The target is a hemerythrin-like domain-containing protein from a Rhodocyclaceae bacterium. Its site is a mostly helical surface, where a hydrophobic strip runs between polar side chains toward a cluster of acidic residues.

Target sequence: MSASSTPTDRDALRRGIANLDDQHAQIASLAREAEYLARAGYTPALHRLLNELSLRLKEHFDDEEALLEALDYEQLAHHSEAHLALIENLAELLMGVTRGAAAALDVQRFISSQLTAHFLSGDAAVDSFFQRVLHHT

The starting design was a 63-residue minibinder: MKNLIKLFIIYVEKFLFLIKSSGNEKEREDLYFQLLEMIKFVYFVYIYQIKVFRYRRKKRKKQ

Co-folded model of the target and the binder:
């Protein structure tokens, strides 16, 4: 039994998880809007939306990894490699879009094949880990 | 990361040309802001890569 498993410690962890869940919802909403805007091709509105998505992802990945590191999540390096791949691909997408090279398919593929897949599989493992910590603390 | 840096250099050159060529002050401000945001994001990718490397070196669960 850990000395840090008081109700106050559990409440702090629950607040941290709730913050991450709020960030997920915000990112999902931005992703859906980006897919919609991309149907019309590249526009300044799409560019601004993808920039906002990059900022939300940066904040989310930083917050998630800080919490995971504090809890000594054993798969943190592997999980963070997935995060790095996503932000590299998003940066490349943004630079390709502003050069006039990007098509709606490039944006849709990033969102559907990379971003959404990460949240479905990678974040499921993290969510399971958080629940184990909550139930054993 | 080598590919990302090549793309970034091309991106900067393109944006500097667009800024220099713009006759509209609001357009120049928007372009400059976009360039600054991309610089910040590429820097973030670089710093993030270092963080991932640190996580791999820790290997607490694999000792």
């Amino acid at each position: 039994m850990s000395a840090s498993s008081t109700p106050t410690d559990r409440d702090a962890l629950r607040r941290g998880i709730a913050n991450l869940d709020d960030q997920h919802a915000q990112i999902a909403s931005l992703a859906r809007e980006a897919e919609y805007l991309a149907r019309a091709g590249y526009t300044p509105a799409l560019h601004r939306l993808l920039n906002e998505l990059s900022l939300r992802l940066k904040e989310h990945f930083d917050d998630e990894e800080a919490l995971l590191e504090a809890l000594d999540y054993e798969q943190l390096a592997h999980h963070s490699e997935a995060h790095l791949a996503l932000i590299e691909n998003l940066a490349e997408l943004l630079m390709g879009v502003t050069r006039g090279a990007a098509a709606a398919l490039d944006v849709q593929r990033f969102i559907s094949s990379q971003l959404t897949a990460h949240f479905l599989s990678g974040d499921a493992a993290v969510d399971s880990f958080f629940q184990r910590v909550l139930h054993h603390t | 990361m080598k590919n990302l840096i090549k793309l970034f250099i091309i991106y900067v050159e393109k944006f500097l040309f667009l800024i220099k060529s713009s006759g509209n002050e609001k357009e120049r401000e928007d372009l400059y802001f976009q360039l600054l945001e991309m610089i910040k994001f590429v820097y973030f990718v670089y710093i993030y890569q270092i963080k991932v490397f640190r996580y791999r070196r820790k290997k607490r669960k694999k000792q």

The binder's first helix sat over target M95 and T98. Its second followed target L94, A91, I87 and L84 toward the acidic D62, E65 and E69. All structures and effects on binding here are a prediction model's plausible estimates, and none was measured. Each candidate was made from the parent sequence, the best design up to that point.

## Candidate 1

Four mutations, F to Y at position 8, Y to L at 11, Y to F at 48 and K to Q at 58, together scored below the parent sequence. Binder F48 kept the tyrosine's packing but, lacking the hydroxyl, lost its hydrogen bonds to target E65 and H83. Positions 8 and 11 let go of target M95 and T98 respectively, and Q58 gave up a salt bridge to target E69. Any of these losses could have contributed.

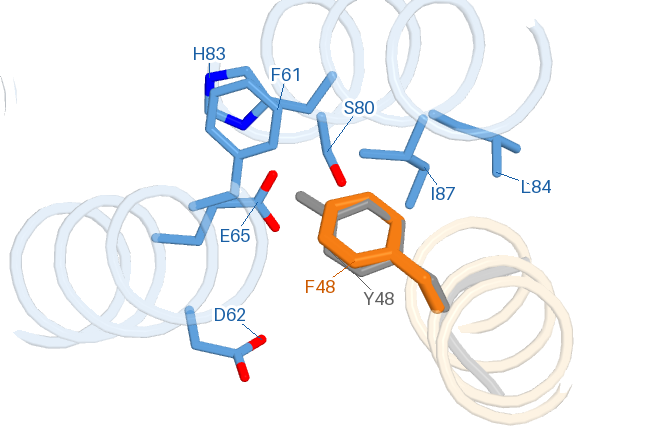
Y to F at position 48, with the old side chain gray, the new one orange, and target residues including F61, E65 and H83 blue. The close-ups each come from a single predicted structure, whose polar contacts are dashed; the discussion ignores those that don't recur across predictions.

## Candidate 2

With M to I at position 1 and V to E at 52, predicted affinity was far lower. Binder I1 only grazed target E88. Valine 52 had rested on target S80, E81 and L84, whereas glutamate lost L84 and brought its negative charge close to E81. Repulsion and poorer packing were the likely causes.

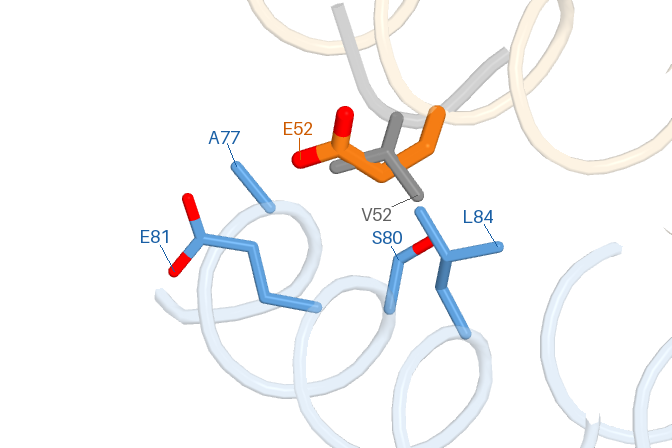
V to E at position 52, beside target S80, E81 and L84.

## Candidate 3

This candidate combined L to Y at position 7, I to L at 10, Y to K at 55 and R to E at 60, and it ranked lower. Binder Y7 kept the leucine's partners, while L10 and E60 had no stable contact. Y55 had hydrogen-bonded to target E65 and lain against L76, A77 and S80. Lysine formed a salt bridge with target E65 but covered less of this patch, suggesting that charge could not replace the ring.

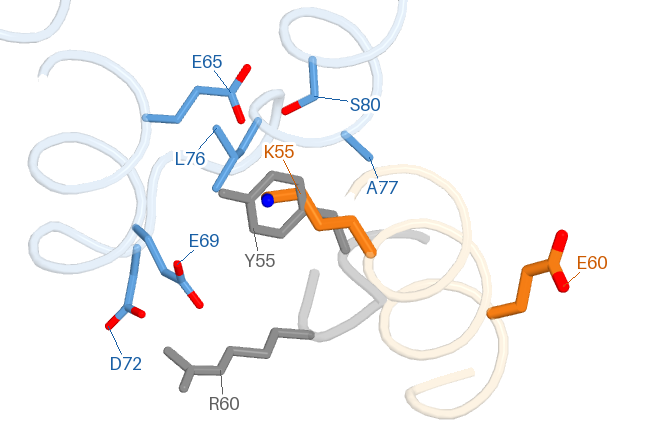
Y to K at position 55 and R to E at 60, with target E65, L76, A77 and S80.

## Candidate 4

Changing F to Q at position 15, V to I at 52, R to W at 54 and Y to E at 55 was predicted to be harmful. Binder I52 preserved the valine's contacts, but Q15 hardly reached target T98 and W54 lost the salt bridge to target E69. E55 merely brushed target A77 and S80. Removing a positive charge and adding a negative one probably suited this acidic region poorly.

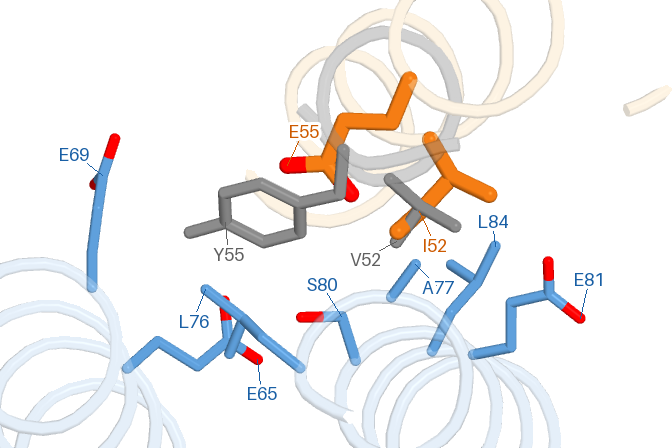
V to I at position 52 and Y to E at 55, with target E65, A77, S80 and L84.

## Candidate 5

The pair L to F at position 4 and Y to Q at 55 scored below the parent sequence. Binder F4 added contact with target E92, but Q55 replaced all the tyrosine's interactions with a hydrogen bond to target S80. Neighboring salt bridges to target D62 and E69 also disappeared, so the ring may have helped seat this end of the helix.

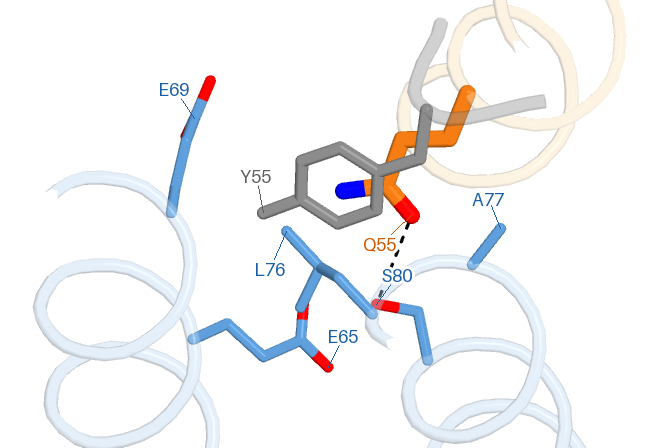
Y to Q at position 55, near target E65, L76 and S80.

## Candidate 6

Mutating L to N at position 4, V to N at 45, Y to M at 55 and R to F at 60 gave a design that ranked far lower. It could not be placed reliably on the target, leaving no new contacts to interpret. Polar asparagines plausibly fitted badly where binder L4 had covered target A91 and M95, and binder V45 had met target I87 and E88.

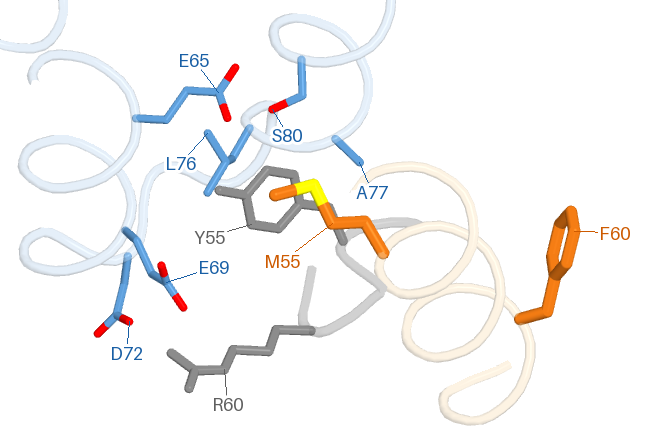
Y to M at position 55 and R to F at 60, with target E65, D72 and L76.

## Candidate 7

Together, F to M at position 15 and F to V at 53 were predicted to be helpful. The contacts did not readily explain why: binder M15 lost the phenylalanine's hold on target T98, and position 53 had no stable partner before or after. Elsewhere, binder M38 gained packing against target A91. Both mutations were carried into the new parent sequence.

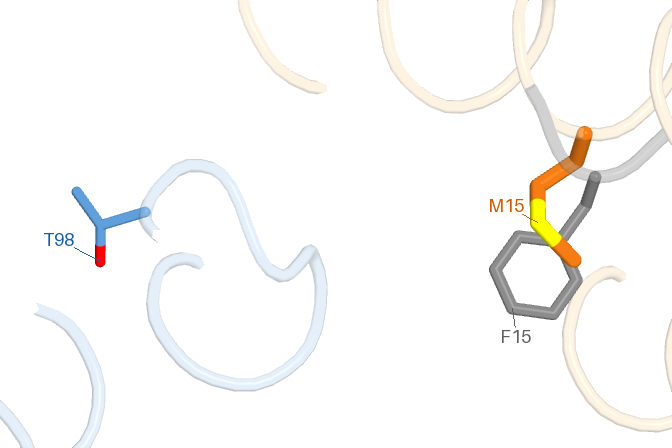
F to M at position 15, shown with target T98.

## Candidate 8

After K to W at position 14 and F to L at 41, predicted affinity was essentially unchanged. Binder K14 had held a positive charge near target R99, and tryptophan packed against that arginine instead. In the middle of the strip, binder L41 retained target S54 and A91 but lost L90 and L94. The effects may have been small or may have cancelled, and the parent sequence stayed.

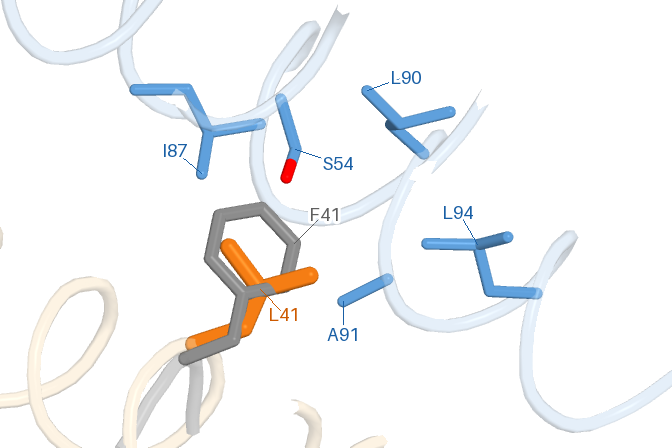
F to L at position 41, facing target S54, L90, A91 and L94.

## Candidate 9

The combination of L to V at position 7, F to Y at 8, Y to F at 48 and K to Q at 58 was predicted to be harmless, with no gain, and was not kept. Binder V7 and Y8 both touched target M95. F48 again packed without the hydrogen bonds to target E65 and H83, so these seemed dispensable. Three mutations were shared with candidate 1, casting suspicion on its loss of binder Y11, although the backgrounds differed.

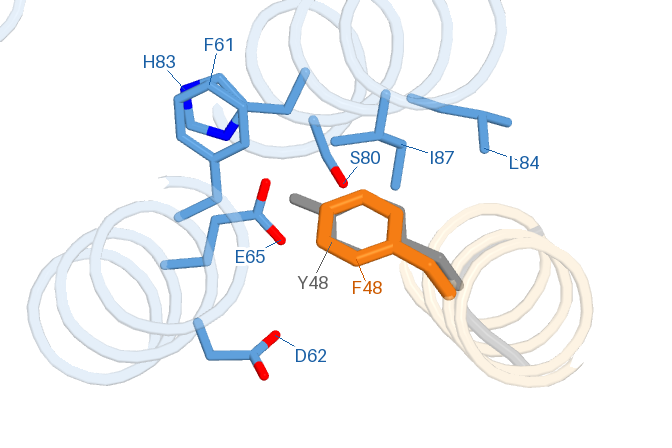
Y to F at position 48, among target F61, E65, H83 and L84.

## Candidate 10

A design with M to W at position 38 and F to S at 41 scored far below the parent sequence. Binder W38 hydrogen-bonded to the backbone of target A91 but lost the methionine's packing on A91 and L94. Serine 41 kept only a glancing contact with target S54. A hydrogen bond was probably poor compensation for uncovering the hydrophobic center of the site.

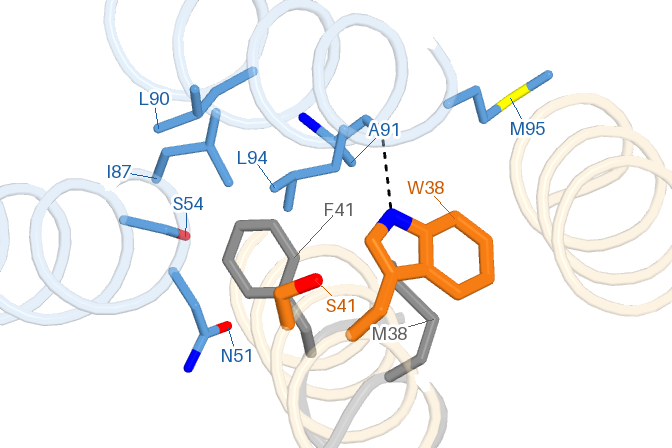
M to W at position 38 and F to S at 41, with target S54, A91, L94 and M95.

## Candidate 11

Y to E at position 11, V to G at 52, R to K at 56 and K to R at 62 were jointly predicted to be very harmful. The two conservative swaps kept their salt bridges to target E81 and D72, and binder E11 even gained a hydrogen bond to target T98 and a salt bridge to R99. Glycine 52, however, lost nearly all the valine's packing. Since glycine also tends to destabilize helices, it was the leading suspect, though losing the ring at 11 may have contributed.

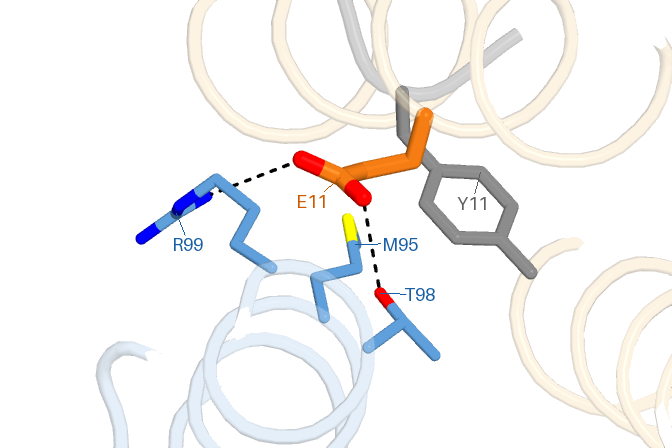
Y to E at position 11, beside target M95, T98 and R99.

## Candidate 12

With F to M at position 41 and Y to A at 55, the design ranked far lower. Binder M41 reached the same target residues as phenylalanine. Alanine 55 was too short to reach target E65, L76 or S80 and scarcely met A77, making it the likelier cause.

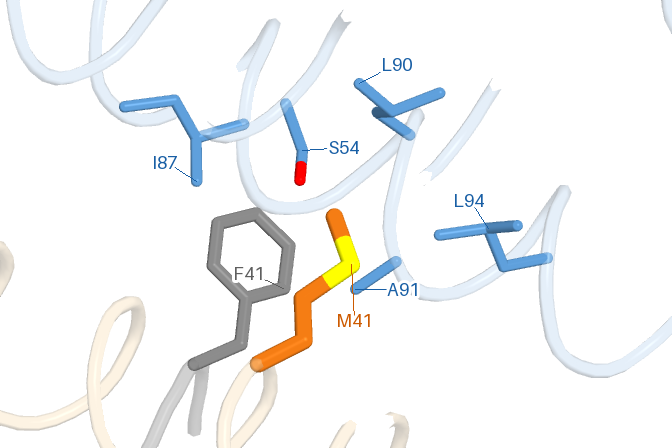
F to M at position 41, facing target S54, L90, A91 and L94.

## Candidate 13

This candidate carried L to I at position 7, D to E at 30, F to L at 41 and V to I at 45, and it scored above the parent sequence. Binder E30, longer than aspartate, reached a new salt bridge with target R48. I45 kept target I87 and added E88, while I7 exchanged target V97 for M95. L41 shed the same contacts as in candidate 8, so the gain plausibly came from the other mutations, though none was tested alone. All four entered the parent sequence.

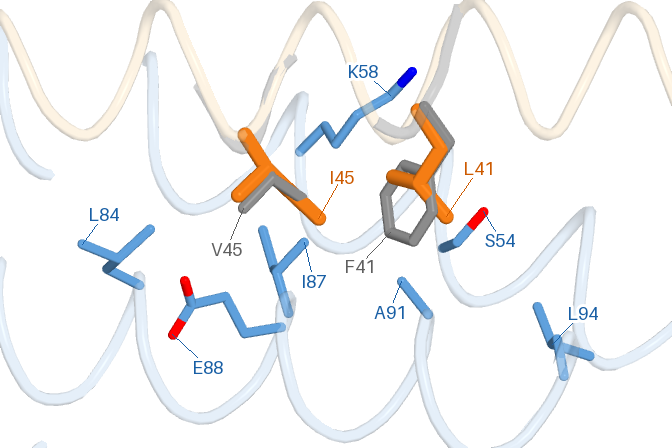
F to L at position 41 and V to I at 45, with target S54, I87, E88 and A91.

## Candidate 14

Following Y to N at position 11, K to L at 14, E to D at 37 and Q to Y at 49, predicted affinity was lower. Binder L14 and D37 settled against target R99 and N51 respectively, and Y49 stayed on target L84. However, N11 lost target T98, while binder M38 and F44 slipped off target L94 and I87. Those packing losses may have outweighed the gains.

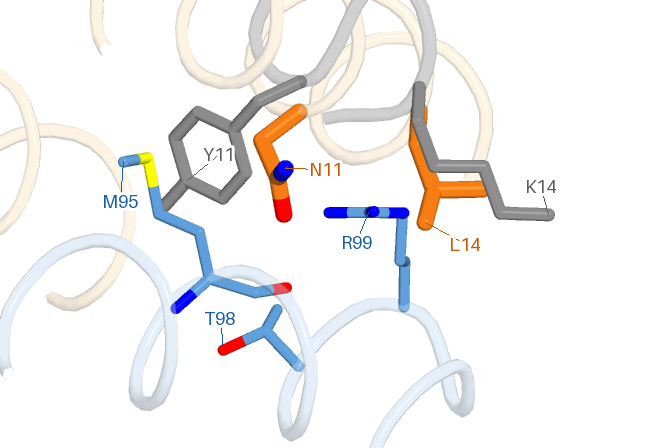
Y to N at position 11 and K to L at 14, near target M95, T98 and R99.

## Candidate 15

Changing N to R at position 3 and E to D at 37 left the design ranked about level, and neither was kept. Two faint contacts became firmer: binder R3 formed a salt bridge with target E92, and D37 leaned on target N51. Binder F44 lost target I87, which may have offset them, and salt bridges at an interface's edge often add little.

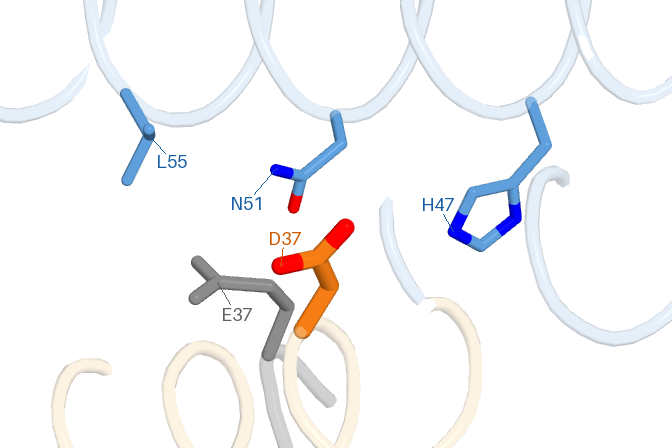
E to D at position 37, near target H47, N51 and L55.

## Candidate 16

The set of I to Y at position 10, Y to E at 48, V to S at 52 and K to Y at 62 was predicted to be harmful. Binder Y10 stayed on target R99, but E48 lost target E65 and H83, keeping only L84. S52 gave up target S80 and L84, and Y62 lost the salt bridge to target D72. Reduced packing and a more negative binder facing an acidic surface could both have mattered.

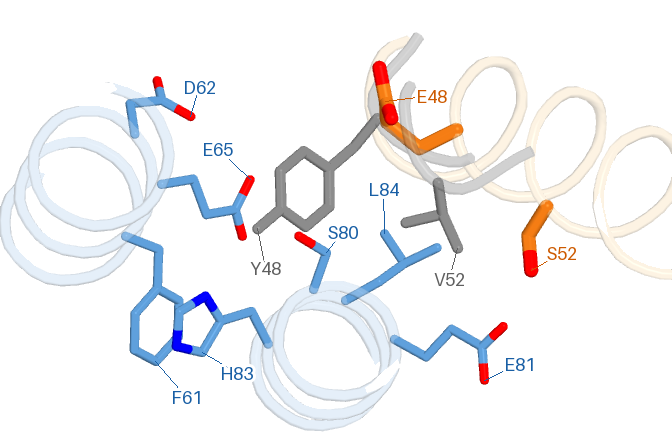
Y to E at position 48 and V to S at 52, with target E65, S80, H83 and L84.

## The final design

Candidate 13, which included both mutations from candidate 7, was the best overall. It ranked higher than the starting design, and its interface was predicted with confidence.

Final sequence: MKNLIKIFIIYVEKMLFLIKSSGNEKEREELYFQLLEMIKLVYFIYIYQIKVVRYRRKKRKKQ

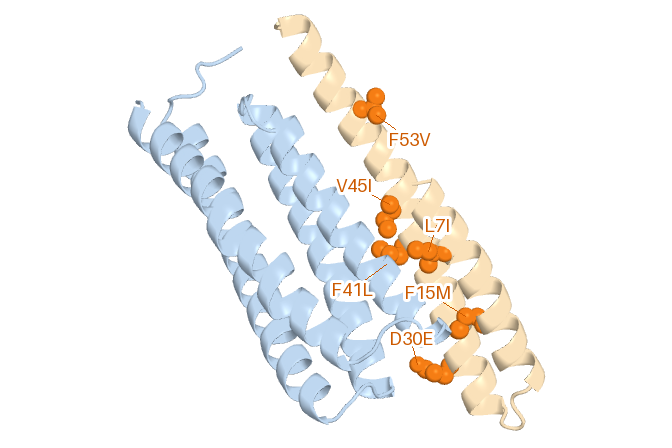
The final complex, with the target pale blue, the binder pale orange and side chains that differ from the start as orange spheres.

## What this target wants

Because mutations always came in groups, preferences at single positions remain inferences. The predictions favored hydrophobic side chains along the central strip, supplied by binder M38, L41, F44 and I45. Position 41 accepted phenylalanine or leucine. Farther along, they favored an aromatic ring at 48, with its hydroxyl apparently optional, a compact hydrophobic residue such as valine at 52, and tyrosine at 55. Every candidate that replaced Y55 ranked lower.

On the first helix, the predictions favored nonpolar cover over target M95, including binder Y11. The best design also paired binder K51, R54, R56 and K62 with the target's acidic residues, and binder E30 with target R48, although extra polar contacts did not ensure a gain. The predictions argued against acidic residues at 48, 52 or 55, very small residues at 52 or 55, and trading central hydrophobic packing for polar side chains.